# Substitutions in a minibinder against a bacterial Dabb family protein

The target was a bacterial Dabb family protein.

Target sequence: MFVHIFAFKWNDGATAAHIAAAKAAVVAFKDTCPGLVDVFIGENVSANSPGYTTSAAMLFTDRAAYDAYVVHPDHQALLGWLVPLIDPLEIDFEA

Starting minibinder: SKEREDLIPIVRGEQARLEAALANYRPSKAQIAKAERLIRQFEEAANDPNAADEEFIRLFVEMIKLTSSIPRSN

A model of the two together, with the target as the first chain:
């Protein structure tokens, strides 16, 4: 199992619409990205990661499935508008 | 609302990806019909000032899934 965890700080240009669209796209990847076993995305309630208001965990069958996701056209299309709006933190590990 | 002004460009970007897949890949007749239906629904929603933000999110997700389902080649 390969675990991809991320959290976003949202920049001043981001609105509730951008947040909703990003969450909906990430959830949709479960149906479009081979080897993506499960997706969890929601509001970060931890006091120990201030500013990272959106957080997610994506569970892949293996590292190769994660590597395919990184270059997947659906993921790249999302990044095209998402990246300017966020300051991301990523945590990735083999489980 | 202000949120629809942000959502419309996002859905339009996904429409462009879907249209490219229709032109360059091997869509079935059912996939073509669904794509035409989704594009028409988006045009109607974009022209309706009362369309709910949730309709734009739904269209966005449906277009992602359809584009991904179209076989690229034999």
């Amino acid at each position: 199992m390969f675990v991809h965890i991320f959290a976003f700080k949202w920049n001043d240009g981001a609105t509730a619409a951008h947040i909703a669209a990003a969450k909906a796209a990430v959830v949709a990847f479960k149906d479009t990205c081979p080897g993506l076993v499960d997706v969890f995305i929601g509001e970060n309630v931890s006091a120990n990661s201030p500013g990272y208001t959106t957080s997610a965990a994506m569970l892949f069958t293996d590292r190769a499935a994660y590597d395919a996701y990184v270059v997947h056209p659906d993921h790249q299309a999302l990044l095209g508008w998402l990246v300017p709006l966020i300051d991301p933190l990523e945590i990735d590990f083999e489980a | 609302s202000k949120e629809r002004e942000d959502l419309i460009p996002i859905v339009r970007g996904e429409q462009a990806r879907l249209e490219a897949a229709l032109a360059n890949y091997r869509p079935s007749k059912a996939q073509i019909a669904k794509a035409e239906r989704l594009i028409r629904q988006f045009e109607e929603a974009a022209n309706d000032p009362n369309a709910a933000d949730e309709e734009f999110i739904r269209l966005f997700v449906e277009m992602i899934k359809l584009t991904s389902s179209i076989p690229r080649s034999n």

All structures and binding changes described here were predicted by computer, not measured experimentally.

1. I10F/R72Q was predicted to weaken binding greatly. In the binder's first helix, Ile10 had rested against target Ala21 and Trp81, while Arg72, in the third helix, only grazed target Pro73. The mutant could not be placed reliably on the target, so its contacts are unknown, though a rigid phenyl ring may have fitted poorly beside Trp81. The starting design remained the parent sequence.

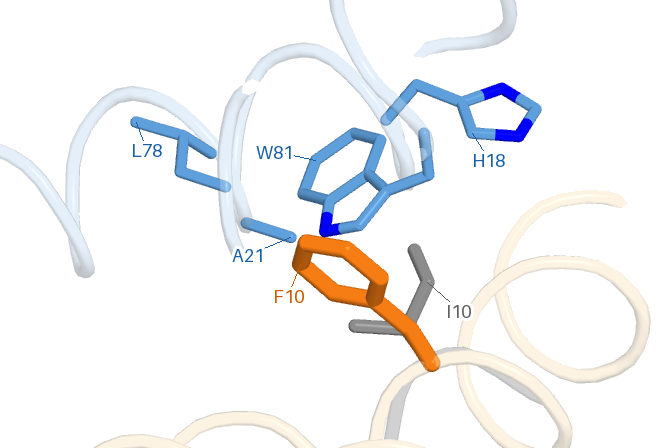
I10F on the parent's pose near target His18, Ala21, Leu78 and Trp81, with the old side chain gray, the new one orange and target residues blue. Throughout, dashed lines are the polar contacts of just the one model drawn; only those that persist from model to model count as bonds in the text.

2. With E3D/K65L, predicted affinity fell sharply. Binder Glu3 had touched target Ala17, and Lys65, in the third helix, had formed a salt bridge with target Asp31. Aspartate has less reach than glutamate, and leucine cannot pair with a charge. Either change could explain why no dependable complex emerged.

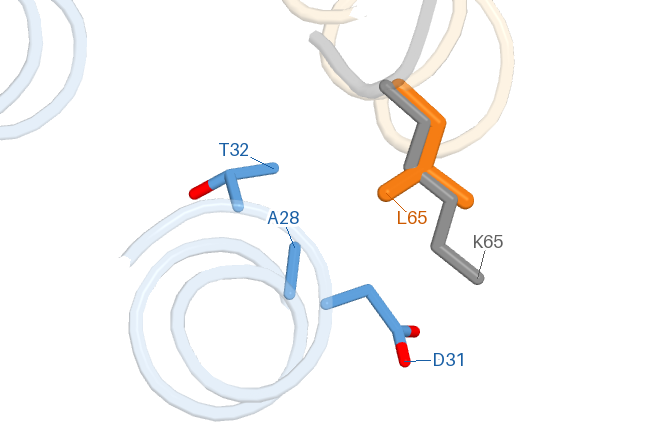
K65L beside target Ala28, Asp31 and Thr32.

3. L7M/R17E/S68D was predicted to bind much worse. Binder Leu7 had contacted target Ala17, and Ser68 target Thr32. Arg17, in the binder's first helix, had lain against target Ala77 and formed a salt bridge with Asp74. The mutant's placement was uncertain, plausibly because it brought new negative charges toward that aspartate.

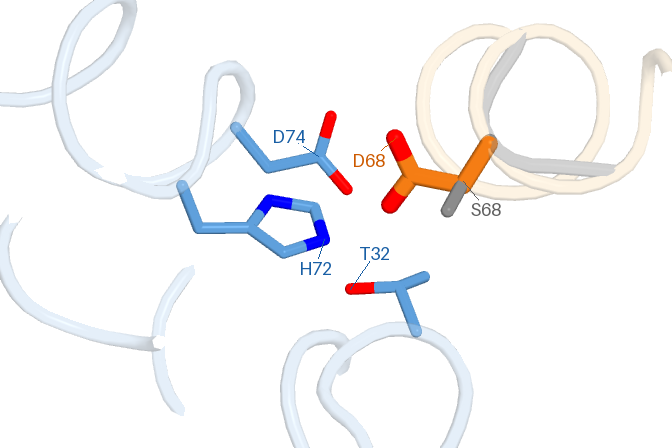
S68D on the parent's pose, near target Thr32, His72 and Asp74.

4. F60Y/P71I raised predicted affinity substantially. In the binder's third helix, Tyr60 kept phenylalanine's contacts with target Ala21 and Ala25 and added a hydrogen bond to Trp81. Binder Lys65 also gained contact with target Ala28. Position 71 made no lasting contact before or after. The new hydroxyl is an attractive explanation, but removing a proline may also have steadied the helix. This mutant became the parent sequence.

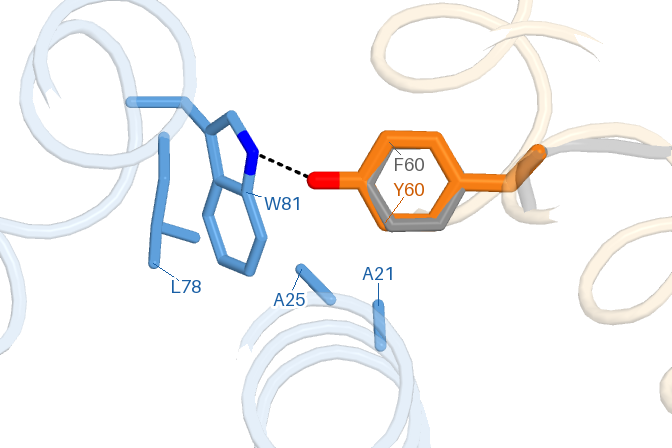
F60Y among target Ala21, Ala25, Leu78 and Trp81.

5. Predicted affinity was far lower for Y60L/K65L, which was set aside. No trustworthy complex was obtained. Leucine could reproduce neither the hydrogen bond from binder Tyr60 to target Trp81 nor the salt bridge from Lys65 to target Asp31, so greasier side chains were probably poor replacements for these polar links.

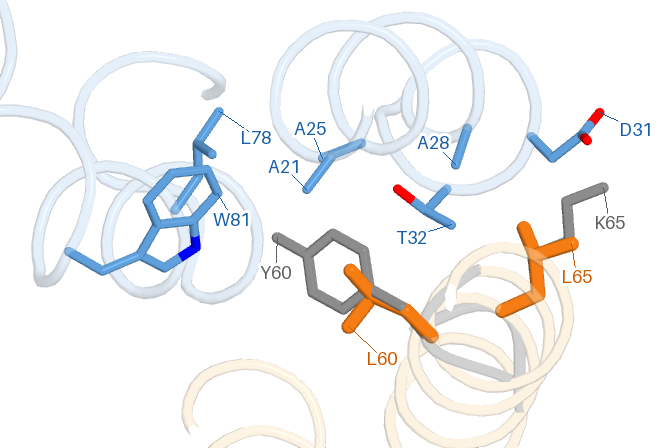
Y60L/K65L on the parent's pose, near target Ala21, Ala25, Asp31 and Trp81.

6. R17E/S68Y was predicted to weaken binding severely, and the binder's position was unresolved. Glu17 would face target Asp74 with a like charge, replacing attraction with repulsion. Tyr68 would also need much more room than the serine that had sat against target Thr32.

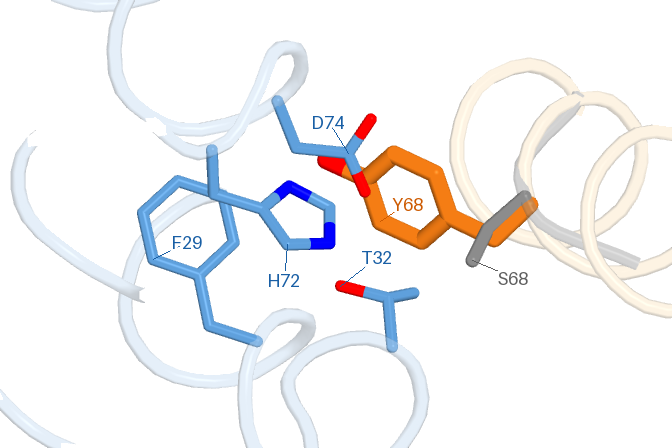
S68Y on the parent's pose, near target Phe29, Thr32, His72 and Asp74.

7. For E3S/I10S/I57L, predicted affinity dropped steeply. Binder Glu3 had met target Ala17, Ile10 had met Trp81, and Ile57, in the third helix, had covered Ala20 and Ala21. No reliable arrangement was found. Serine offers little nonpolar surface to a tryptophan ring, making I10S a reasonable suspect, though it was not isolated.

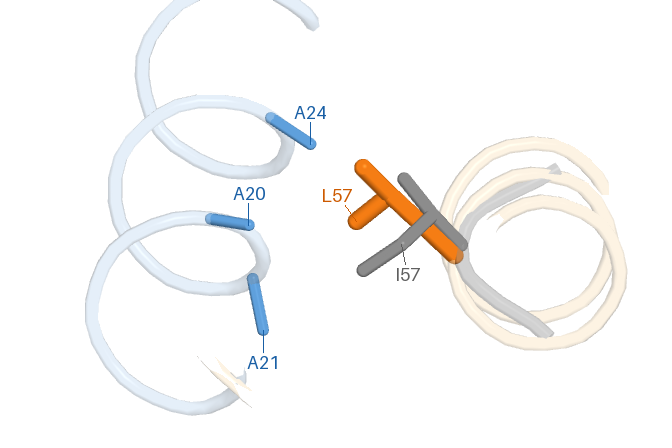
I57L on the parent's pose, beside target Ala20, Ala21 and Ala24.

8. I57F/K65E was predicted to bind far worse, and the binder settled in a different position. Phe57 kept target Ala21 but exchanged Ala20 for Ala17, His18 and Trp81. Glu65 lost the salt bridge to target Asp31 and only brushed Ala24. Binder Ser68 gained a hydrogen bond to target Asp31, but Glu3 and Asp6 lost their contacts with target Ala17, Thr15 and His18. Added bulk and charge reversal may both have displaced the binder.

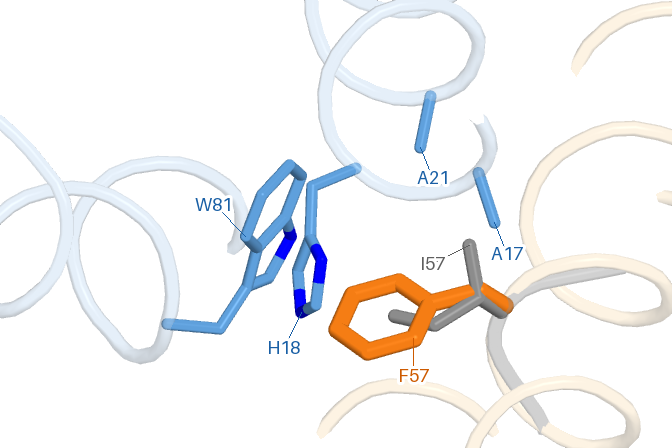
I57F near target Ala17, His18, Ala21 and Trp81, with the old binder laid onto the new pose.

9. K65M/R72L lowered predicted affinity markedly. Binder Met65 still touched target Asp31 but lost the salt bridge and the contact with Ala28. Leu72, like the arginine before it, only skimmed target Thr32. Although binder Ser68 gained a hydrogen bond to target Asp74, the result suggests that lysine's charge mattered as well as its length.

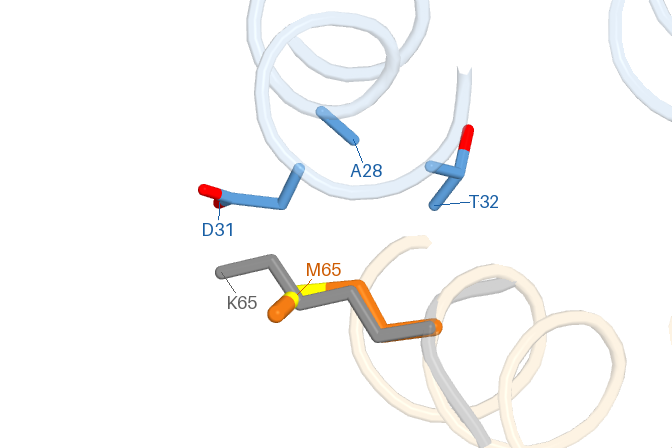
K65M beside target Ala28, Asp31 and Thr32.

10. E14A/R17E/R72G was predicted to bind much worse and gave no credible complex. Binder Glu14 had only grazed target Ala77, and Arg72 was similarly peripheral to Asp31 and Thr32. Reversing the charge opposite target Asp74 was the likeliest cause, although glycine could also have loosened the end of the binder's third helix.

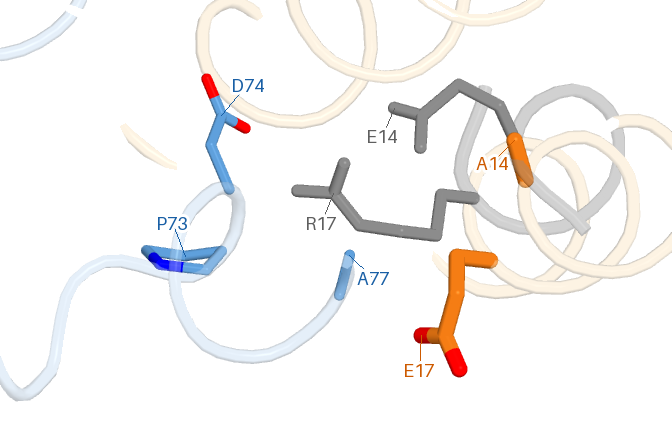
R17E and E14A near target Pro73, Asp74 and Ala77.

11. Predicted affinity fell a long way with E3I/I10G/S68Y, and the binding arrangement was uncertain. Gly10 removed the side chain that had met target Trp81, and glycine tends to destabilize helices. Tyr68 again put bulk near target Thr32, while the effect of Ile3 near target Ala17 could not be separated.

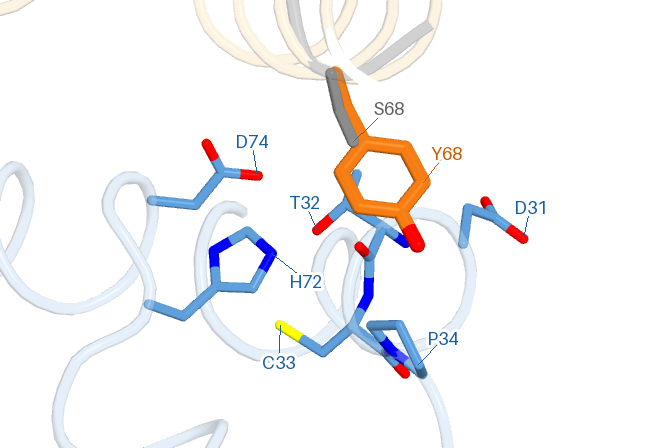
S68Y on the parent's pose, near target Asp31, Thr32, Pro34 and Asp74.

12. I10V/R72M was predicted to weaken binding considerably. Binder Val10 still touched target Trp81, Met72 reached target Pro34, and Ser68 gained a hydrogen bond to target Asp74. Binder Lys65 lost contact with target Ala28. These modest changes do not readily explain so large a decline.

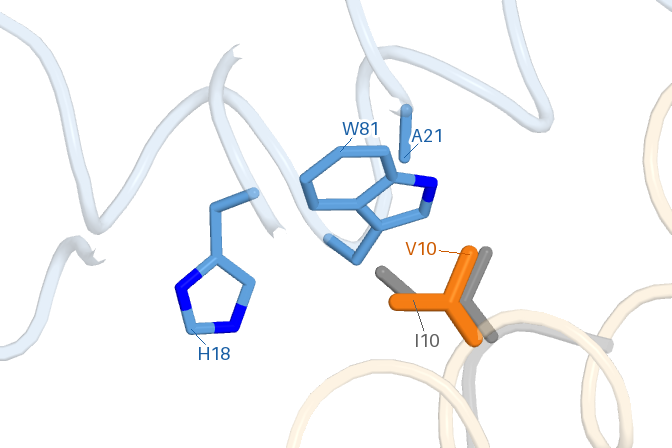
I10V near target His18, Ala21 and Trp81.

13. With L7F/R72Q, predicted affinity rose. Binder Phe7 kept leucine's contact with target Ala17, and Gln72 replaced arginine's glancing contacts with a hydrogen bond to the backbone of target Thr32. Binder Ile10 gained contacts with target His18 and Ala21, and Ser68 bonded to target Asp74. A broader nonpolar face and a well-placed amide may both have helped. R72Q had also appeared in mutant 1, which hints that I10F was the problem there, although the backgrounds differed. This mutant became the parent sequence.

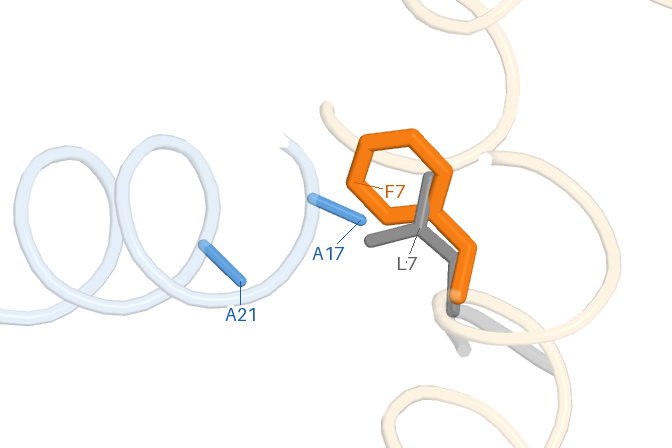
L7F beside target Ala17 and Ala21.

14. F7L/R17Y was predicted to bind far worse, with no dependable placement. It restored the smaller leucine opposite target Ala17 and removed the salt bridge to target Asp74. Tyrosine might cover target Ala77, but it cannot supply arginine's positive charge.

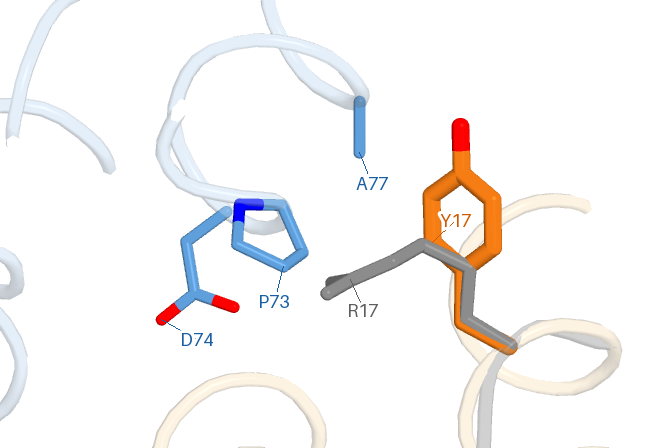
R17Y on the parent's pose, near target Pro73, Asp74 and Ala77.

15. Predicted affinity was much lower for F7L/R17P/Y60S, whose complex was also unresolved. Besides shrinking binder residue 7, it replaced the partner of target Asp74 with a helix-breaking proline. Ser60 retained a hydroxyl but was probably too short to reach target Trp81 or cover Ala21 and Ala25.

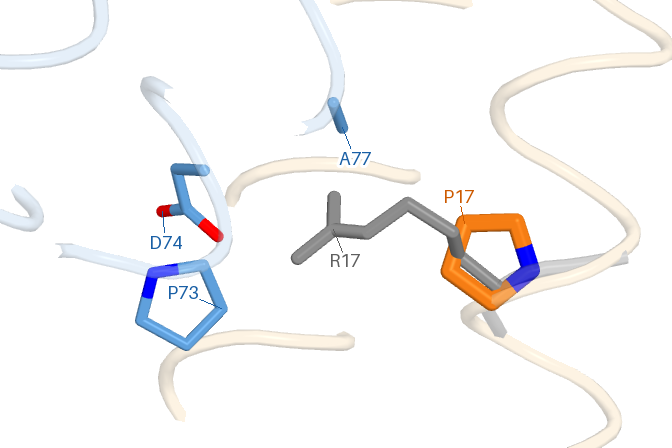
R17P on the parent's pose, near target Pro73, Asp74 and Ala77.

16. F7L/Y60F sharply reduced predicted affinity and left the binder without a reliable position. Both residues reverted to their starting identities, reducing the surface offered to target Ala17 and deleting the hydroxyl that bonded to Trp81. Since Ile71 and Gln72 remained, those substitutions seemed insufficient to sustain the earlier gains.

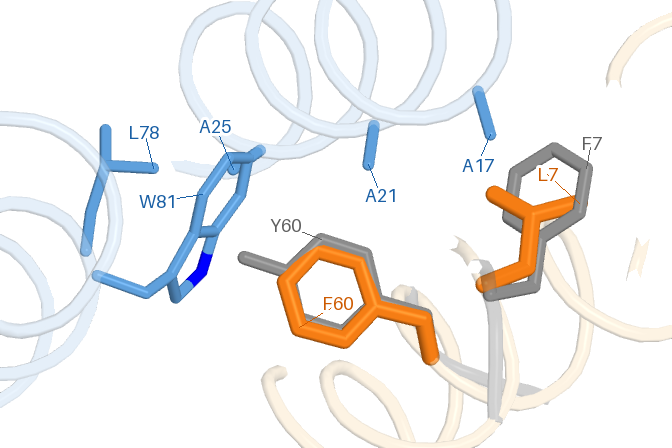
Y60F and F7L on the parent's pose, near target Ala17, Ala21, Ala25 and Trp81.

17. D6T/R17N was predicted to weaken binding greatly. Asp6, in the binder's first helix, had hydrogen-bonded to Thr15 in a target loop and leaned against His18. Threonine might not preserve that geometry, and the short, neutral Asn17 could not form a salt bridge with target Asp74. The modelled complex was too uncertain to show which mattered.

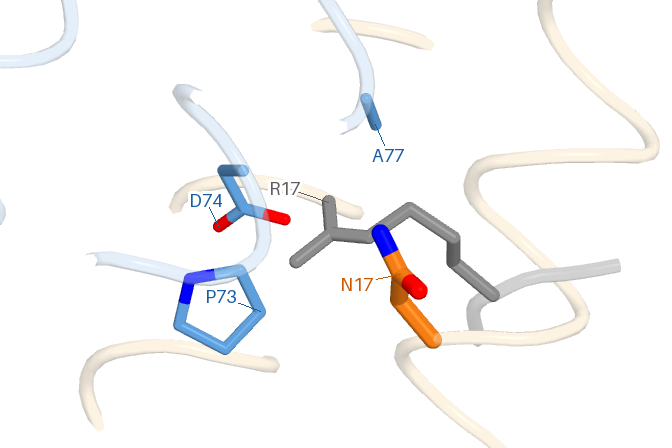
R17N near target Pro73, Asp74 and Ala77.

18. E3D/I10M made predicted affinity fall steeply. Binder Asp3 lost target Ala17 and only brushed Thr15, while Met10 kept Ala21 and Trp81 but lost His18. Binder Asp6, Ile57 and Ile64 also loosened from target Thr15, Ala20 and Ala25, respectively. A shorter acid and a more flexible hydrophobic side chain may together have seated the binder less snugly.

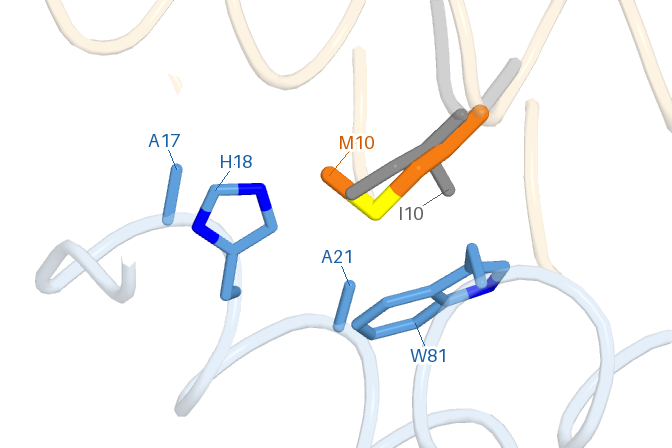
I10M among target Ala17, His18, Ala21 and Trp81.

19. P9A/Q41E/L66A was predicted to strengthen binding. These positions, in the binder's first, second and third helices respectively, made no persistent target contact before or after. Binder Asp6 lay less closely against target Thr15 but kept its hydrogen bond. The contacts do not explain the gain, although alanine suits a helix better than proline does. This mutant became the parent sequence.

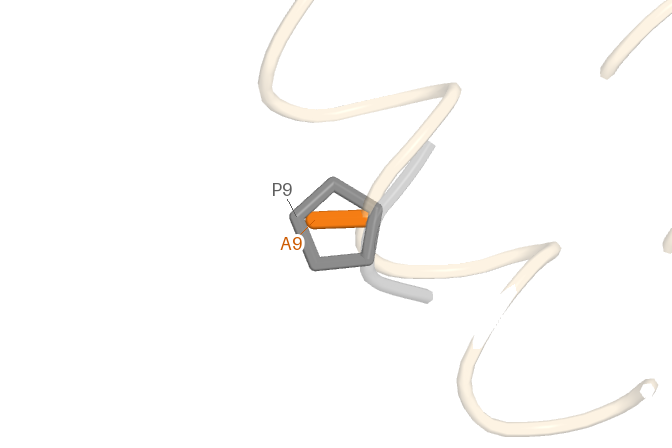
P9A, with no target residue close enough to be drawn.

Mutant 19 was the best design overall, carrying L7F/P9A/Q41E/F60Y/L66A/P71I/R72Q. Its predicted affinity was far higher than that of the starting design, and its interface was modelled with confidence.

Final sequence: SKEREDFIAIVRGEQARLEAALANYRPSKAQIAKAERLIREFEEAANDPNAADEEFIRLYVEMIKATSSIIQSN

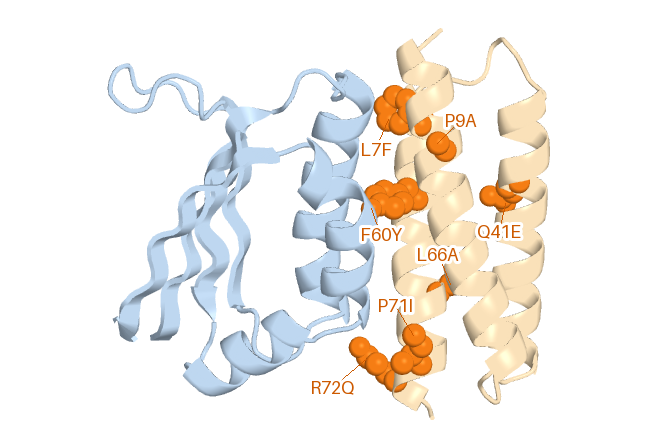
The final complex, with the target pale blue, the binder pale orange and side chains that differ from the start shown as orange spheres.

The predictions favored a close-fitting nonpolar surface over the target's alanine-rich helix. Binder Phe7 covered target Ala17 and Ala20, while Ile57, Val61 and Ile64 covered Ala20, Ala21, Ala24 and Ala25. Isoleucine was preferred at binder position 10, against target His18, Ala21 and Trp81. Tyrosine suited position 60, with a ring for target Ala21 and Ala25 and a hydroxyl for Trp81.

Around this core, the predictions favored long, positive side chains at binder positions 17 and 65, paired with target Asp74 and Asp31. Hydrogen bonds completed the interface, from binder Asp6 to target Thr15, from the small Ser68 to target Asp74, and from Gln72 to the backbone of target Thr32.

They disfavored neutral or acidic residues at binder positions 17 and 65, replacements for Ile10 or Tyr60, and bulk or negative charge at position 68. Every mutant combined substitutions, so these preferences are inferences from recurring patterns and modelled contacts.